Engineer: The surface this minibinder covers on its target, a galectin, is formed largely by two stretches of strand, one near each end of the chain.

The target sequence is MDPVLGSALIDPWTRFHAKPMNGLVATDFVLMHGDTVQVKGRISPDAKDFVVHLGRDRDNLILHFNARFDYQTDENTILNTIVCNSLQDSVWGKEQRITDFPFEQGAKVQLSFIFLSAEIKVKLAEGHEFTFPNRLGLKTISYIKVEGDFRIRALKFL

The starting binder is MPDKIRVLTDRPAVVRMVGDALNIVFDAAAAREPSEVRYVTPSGRSLLLTVPRGPREITVTIEDE

The two are predicted to dock like this:
């Protein structure tokens, strides 16, 4: 293995810059406490990660949701972790990591984000859910972005 | 420009371009059933938006597939 070349290729910033994989940005809508937004689509067969952002705008995110598959060896995926955070005036909060990872590369998924006053409830699959605190104290959500190795097919406001 | 994006709706809506984004304003009075908006790219890919009683307005930008 070439540690010098591997180190340059492992740069996480470079991985994010190598995108033609774009999804969707939606604004001007209004989610209130009690409302749900669903994202439906397909994870790419060779996905490294995908991201869902929810918030007021690009600099104020109640939820940064990042599903990380990492790279694969011929044996196993090295890291399968959901990393969540908040962004307030472009400043990241404290990460929460969820290792219960019900995603597979190439699979269809439906993600549900239920906006409550104190938290967002995230439903990933039957029996797989968690919550993330409303650190920003938002009363409405008006921004969603989906990006990364994910092909979005539907965006539903319930 | 005029052939880049097609938007199909099953209820009255005002659709306009704002820069690279598509702004859609729905008639809120019409909702016995969920309204669908199909956004179709020149390449033939589509996005389904479903708005039964949700937002009266949404602005959407879809970048590369």
């Amino acid at each position: 293995m070439d540690p010098v070349l591997g180190s340059a290729l492992i740069d996480p910033w470079t991985r994010f810059h190598a995108k033609p994989m774009n999804g969707l940005v939606a604004t001007d809508f209004v989610l209130m406490h009690g409302d749900t937004v669903q994202v439906k689509g397909r994870i790419s067969p060779d996905a490294k990660d995908f991201v869902v952002h929810l918030g007021r705008d690009r600099d104020n995110l109640i939820l940064h949701f990042n599903a990380r598959f990492d790279y694969q060896t011929d044996e196993n995926t090295i890291l399968n972790t959901i990393v969540c955070n908040s962004l307030q005036d472009s400043v990241w909060g404290k990460e929460q990591r969820i290792t219960d990872f019900p995603f597979e590369q190439g699979a269809k998924v439906q993600l549900s984000f239920i906006f409550l006053s104190a938290e967002i409830k995230v439903k990933l699959a039957e029996g797989h859910e968690f919550t993330f605190p409303n650190r920003l104290g938002l009363k409405t959500i008006s921004y969603i972005k989906v990006e990364g190795d994910f092909r979005i097919r539907a965006l539903k406001f319930l | 420009m005029p052939d880049k994006i097609r938007v199909l709706t099953d209820r009255p809506a005002v659709v306009r371009m704002v820069g690279d984004a598509l702004n859609i304003v729905f008639d809120a009075a019409a909702a016995r059933e969920p309204s669908e908006v199909r956004y179709v790219t020149p390449s033939g890919r589509s996005l389904l938006l479903t708005v039964p009683r949700g937002p009266r307005e949404i602005t959407v930008t879809i970048e590369d597939e």

How do they meet?

Analyst: The binder's fifth strand forms backbone hydrogen bonds with target Arg153, Leu155 and Phe157, and its sixth with target Val25 and Thr27. All structures and outcomes here are computed, so each verdict reflects a modelled interface rather than an experiment.

Engineer: The first candidate changes binder Leu47 to Thr. The leucine rests against target Leu24, Ile152 and Ala154.

Analyst: Predicted binding is reduced, and no reliable pose emerges. Threonine, shorter and partly polar, probably covers that hydrophobic patch poorly.

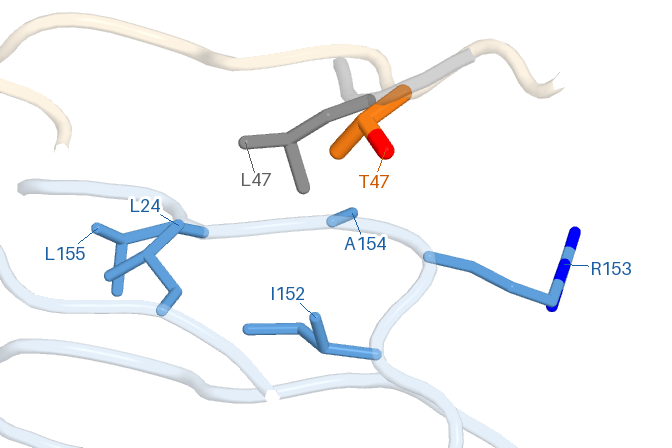
Binder Leu47 to Thr near target Leu24, Ile152 and Ala154, with the old side chain gray, the new one orange and target residues blue. The close-ups each come from a single predicted structure, whose polar contacts are dashed; the text goes by what most predictions agree on, which may be fewer bonds.

Engineer: What about binder Glu57 to Asp with Ile62 to Glu? Glu57 lies against the like-charged target Asp28, while Ile62 grazes target Gly23 and Leu24.

Analyst: The pair is predicted to diminish binding, and the binder's placement becomes uncertain. Aspartate keeps the charge conflict and glutamate brings charge near a leucine, but their effects cannot be separated.

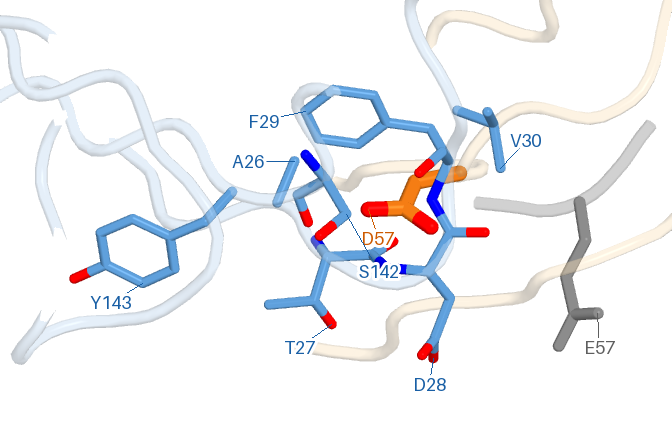
Binder Glu57 to Asp near target Thr27, Asp28 and Phe29.

Engineer: Binder Glu63 sits in a loop, brushing target Asn22 and Gly23. What does Glu63 to Ser do?

Analyst: Predicted binding is unchanged. In a shifted pose, serine contacts target Gly23 and forms a backbone hydrogen bond with it, and binder Pro55 reaches target Val30. The glutamate's charge seems dispensable. The parent sequence, meaning the best so far, remains the starting binder.

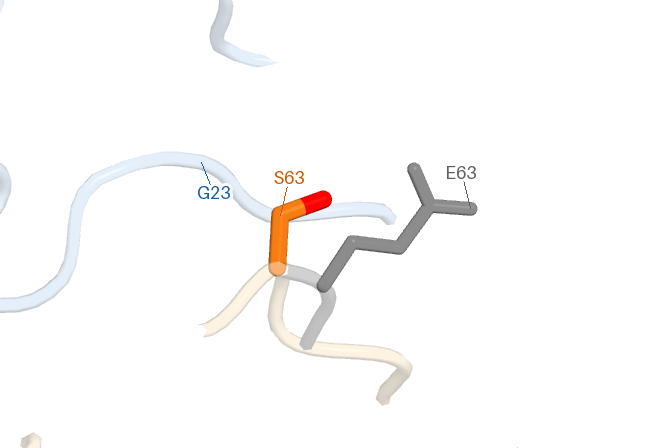
Binder Glu63 to Ser beside target Gly23.

Engineer: And binder Leu47 to Gln, at the contact with target Leu24, Ile152 and Ala154?

Analyst: Predicted binding is much weaker, with no dependable pose. Glutamine has the reach but ends in a polar amide. Together with threonine, it suggests this patch needs a nonpolar partner.

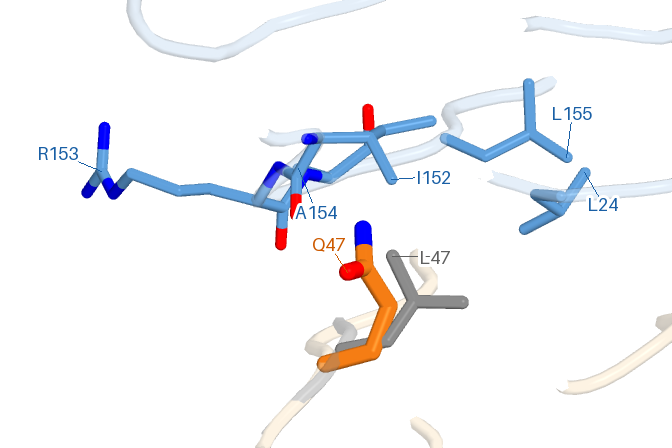
Binder Leu47 to Gln near target Leu24, Ile152 and Ala154.

Engineer: Binder Thr59 pairs its backbone with target Thr27, and both touches and hydrogen-bonds to target Asp28. How does Thr59 to Glu fare?

Analyst: It is predicted to diminish binding sharply, leaving the arrangement unresolved. A likely reason is that a small hydrogen-bond donor gives way to a larger acid, which the aspartate would repel.

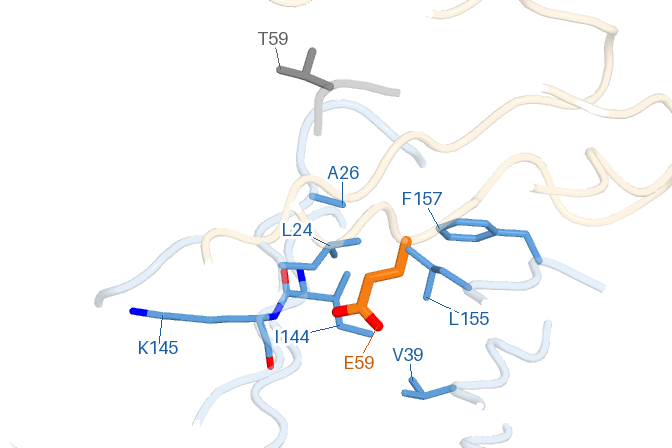
Binder Thr59 to Glu with target Leu24, Ala26, Leu155 and Phe157.

Engineer: Consider binder Leu48 to Asp. The leucine touches target Ala154, and its backbone bonds to target Arg153 and Leu155.

Analyst: Predicted binding is unchanged. The pose moves, but aspartate keeps all those contacts, so this position seems to work mainly through its backbone. Neighbouring side chains on a strand point opposite ways, which may explain the contrast with binder Leu47.

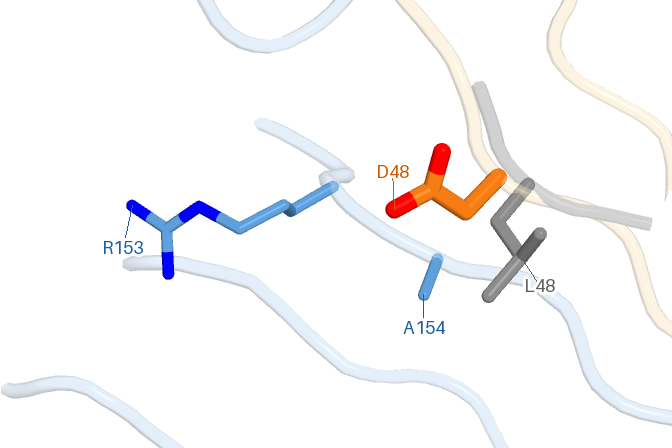
Binder Leu48 to Asp beside target Arg153 and Ala154.

Engineer: What of binder Thr61 to Val, where the threonine has a backbone hydrogen bond to target Val25?

Analyst: This candidate is predicted to bind more weakly, and its position is uncertain. Valine could make the same backbone bond, so the contacts leave the loss unexplained.

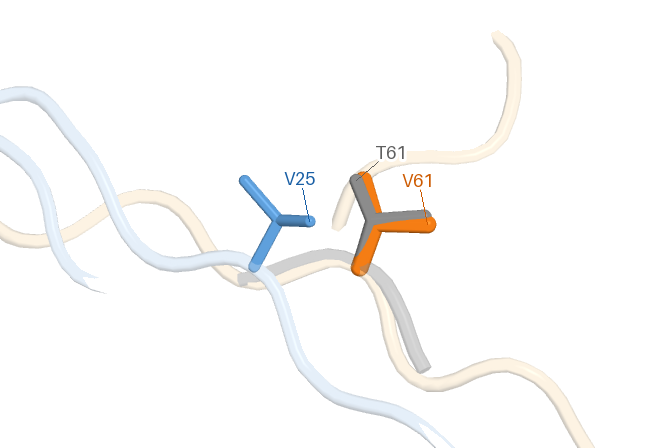
Binder Thr61 to Val beside target Val25.

Engineer: Binder Asn23, on the third strand, only skims target Asp28. What happens with Asn23 to Ser?

Analyst: Predicted binding is reduced, without a trustworthy pose. So faint a contact hardly accounts for that, though an effect on the binder's own fold is possible.

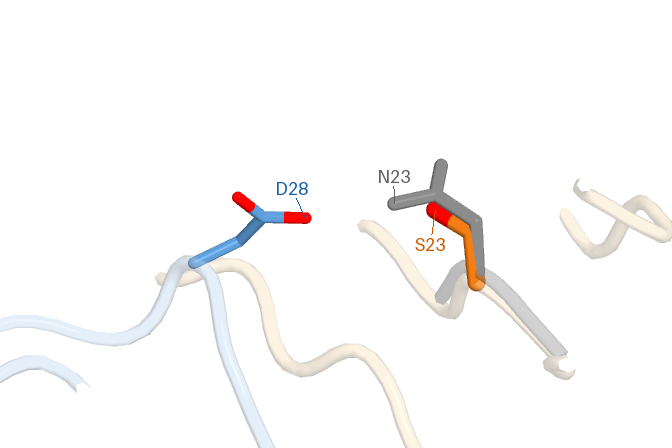
Binder Asn23 to Ser near target Asp28.

Engineer: Take binder Arg45 to Ile. The arginine, on the fifth strand, has no consistent target contact.

Analyst: Predicted binding is weaker, and the complex does not settle into a clear arrangement. There is no evident lost contact to blame.

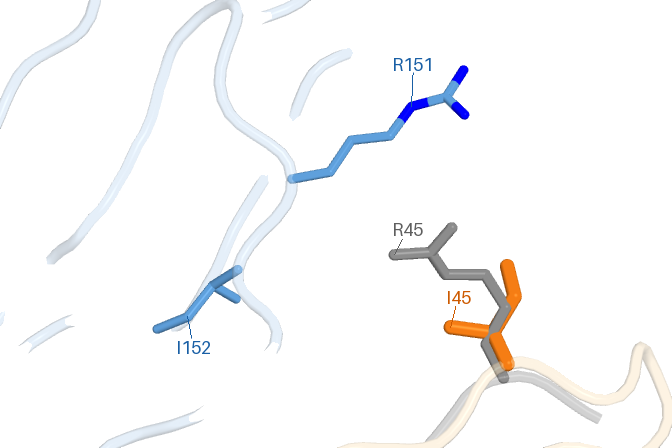
Binder Arg45 to Ile near target Arg151 and Ile152.

Engineer: And binder Arg45 to Leu, replacing the same unengaged arginine?

Analyst: This is also predicted to diminish binding, again without a firm placement. Leucine branches differently from isoleucine, so the shared cause may be the loss of a long, charged side chain.

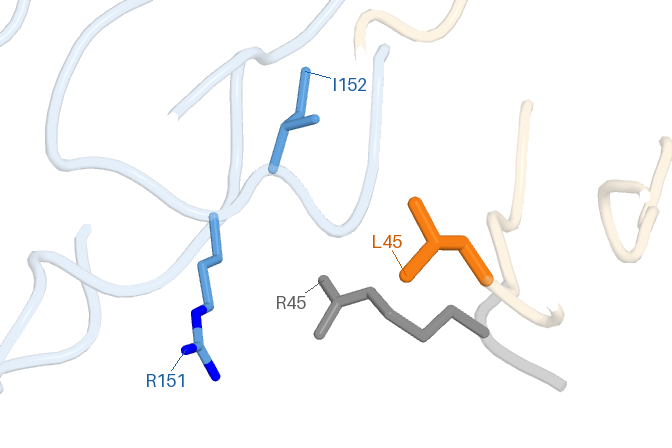
Binder Arg45 to Leu near target Arg151 and Ile152.

Engineer: Binder Ile58 nestles against target Ala26, Phe29 and Phe157. What about Ile58 to Ala?

Analyst: Predicted binding is greatly reduced, and no credible pose remains. A lone methyl group probably leaves a gap between those hydrophobic residues.

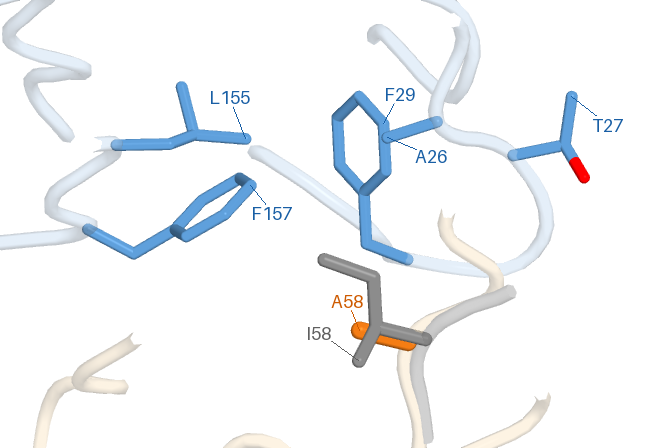
Binder Ile58 to Ala near target Ala26, Phe29 and Phe157.

Engineer: How about binder Thr50 to Val? The threonine lies against target Lys156, with backbone bonds to target Leu155 and Phe157.

Analyst: Predicted binding is improved. The pose shifts while the same contacts persist, so they do not settle the cause. Swapping hydroxyl for methyl may suit the hydrocarbon stem of the lysine while preserving a strand-friendly shape. Val50 enters the parent sequence.

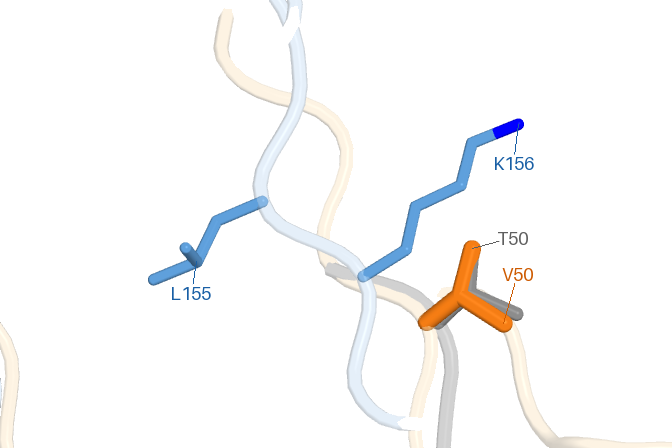
Binder Thr50 to Val beside target Leu155 and Lys156.

Engineer: In this parent sequence, binder Glu63 has a backbone bond to target Gly23. What does Glu63 to Leu do?

Analyst: It is predicted to boost binding. Leucine keeps the bond and lies against target Gly23, Leu24 and Val25, although the pose adjusts and binder Val60 loses touch with target Leu24. Serine made no difference earlier, so added hydrophobic contact is a likelier cause than removal of charge. Leu63 is carried forward.

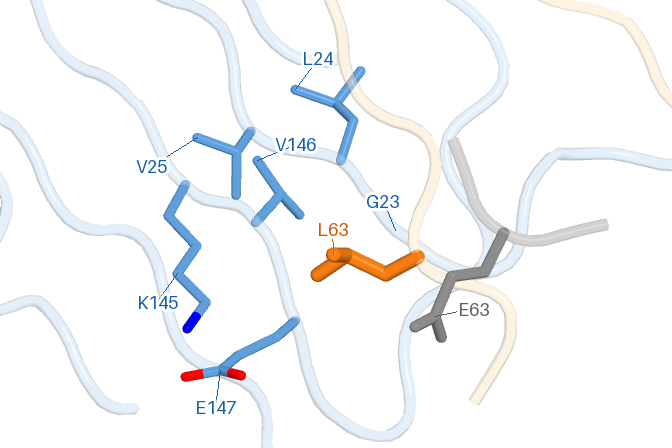
Binder Glu63 to Leu near target Gly23, Leu24 and Val25.

Engineer: What about binder Ile58 to Val, against target Ala26, Phe29 and Phe157?

Analyst: Predicted binding is unchanged. Of the three, valine touches only Phe29, yet it apparently supplies enough bulk where alanine did not. The parent sequence keeps isoleucine.

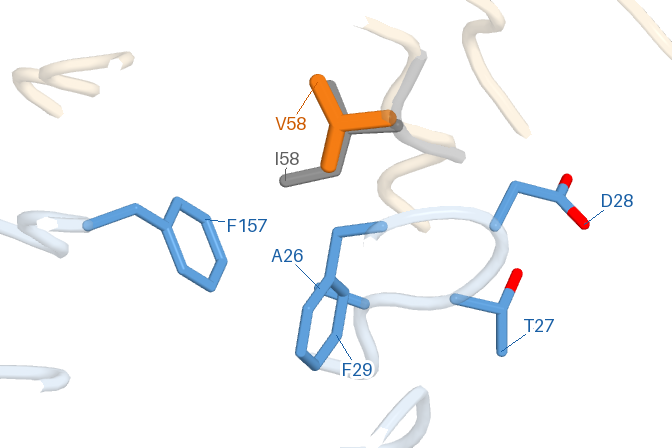
Binder Ile58 to Val near target Ala26, Phe29 and Phe157.

Engineer: Another candidate combines binder Tyr39 to Phe and Gly54 to Arg. The tyrosine just reaches target Met21, and the glycine, in a loop, has no lasting target contact.

Analyst: Predicted binding is stronger. Phenylalanine still only grazes target Met21, arginine finds no consistent partner here, and binder Arg45 loses a hydrogen bond it had acquired with target Asn22. These contacts do not explain the gain, and neither substitution can be credited alone. Both join the parent sequence.

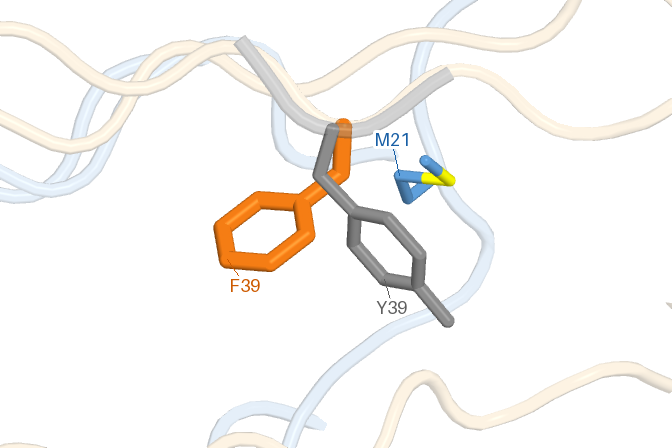
Binder Tyr39 to Phe near target Met21.

Engineer: Binder Pro55, in that loop, has no stable target contact in the parent sequence. How does Pro55 to Ile fare?

Analyst: The candidate is predicted to bind more tightly. Isoleucine meets target Phe157, while binder Leu49 gives up a contact with that ring. A branched hydrophobic side chain may cover it better, and removing proline may let the loop adjust. Ile55 is kept.

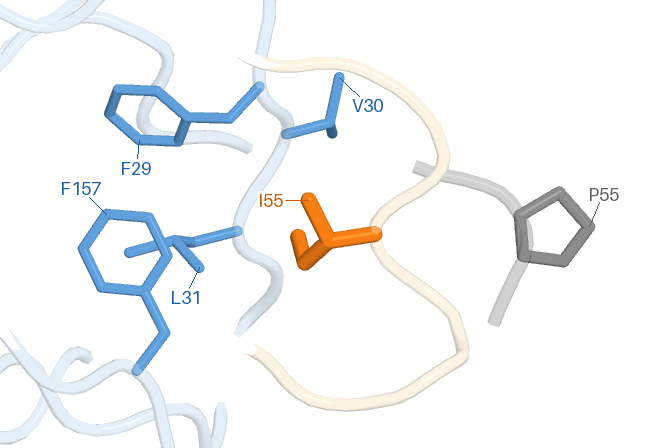
Binder Pro55 to Ile near target Phe29, Val30, Leu31 and Phe157.

Engineer: What about binder Pro52 to Gly together with Ile58 to Val? The proline touches target Phe157, and the isoleucine touches target Ala26, Phe29 and Phe157.

Analyst: Predicted binding is unchanged. Glycine makes a backbone hydrogen bond with target Phe157, and valine retains only target Phe29. Binder Leu49 regains target Phe157, while binder Arg45 loses a contact with target Pro20. Gains and losses may offset each other, and neither substitution is adopted.

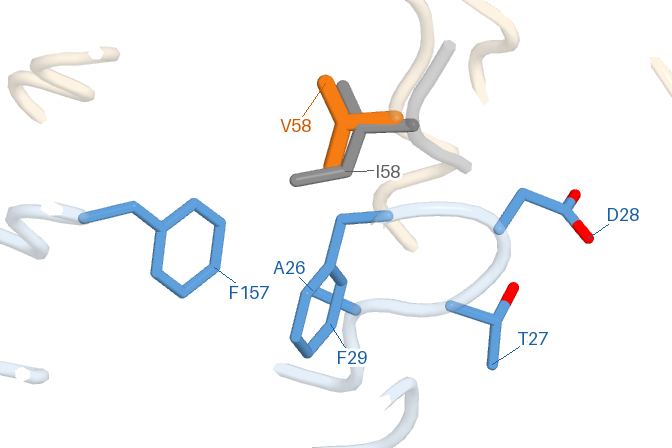
Binder Ile58 to Val, from the paired substitution, near target Ala26, Phe29 and Phe157.

Engineer: And binder Ile58 to Val alone in this parent sequence, starting from the same three contacts?

Analyst: Predicted binding is again unchanged, with valine touching just target Phe29. That suggests the glycine in the pair was roughly neutral too. Isoleucine stays.

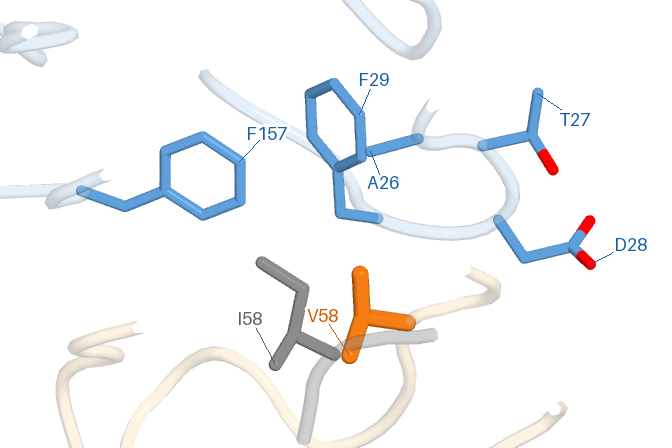
Binder Ile58 to Val on its own, near target Ala26, Phe29 and Phe157.

Engineer: Which design is best overall?

Analyst: The one carrying Tyr39 to Phe, Thr50 to Val, Gly54 to Arg, Pro55 to Ile and Glu63 to Leu. Its predicted binding is far stronger than the starting binder's, and its interface is modelled with confidence. In this complex, binder Arg54 forms a salt bridge with target Asp35, and binder Arg45 lies along target Lys19, Pro20 and Met21.

Its sequence is MPDKIRVLTDRPAVVRMVGDALNIVFDAAAAREPSEVRFVTPSGRSLLLVVPRRIREITVTILDE

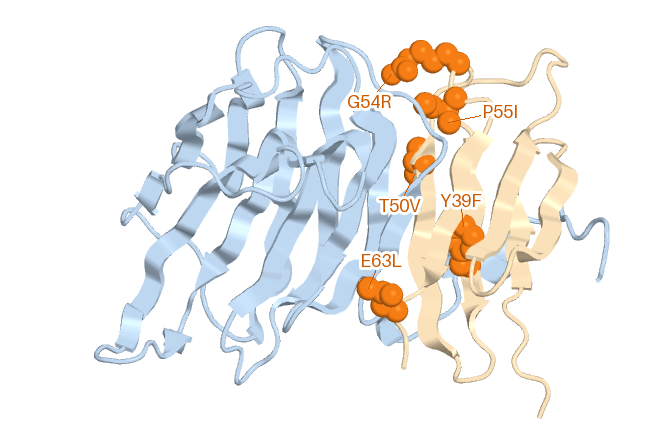
The whole final complex, with the target pale blue, the binder pale orange and side chains that differ from the start as orange spheres.

Engineer: So what does this target want from a binder?

Analyst: The predictions favor two strands paired with the target's backbone, through binder positions 48 and 50 on one side and 59 and 61 on the other, with hydrophobic side chains around them. They favor leucine at 47 for target Leu24, Ile152 and Ala154, and isoleucine or valine at 58 for target Phe29. They also favor valine at 50 beside target Lys156, isoleucine at 55 against target Phe157, and leucine at 63 along target Gly23 to Val25. Phe39 and Arg54 in the binder are supported only as a pair, and position 48 tolerates aspartate.

Extra hydrophobicity does not help everywhere: the predictions prefer the binder's original Asn23, Arg45, Thr59 and Thr61 to the replacements tried. They argue against aliphatic residues at 45 and valine at 61, and most strongly against a polar side chain at 47, one as small as alanine at 58, and glutamate at 59 beside target Asp28.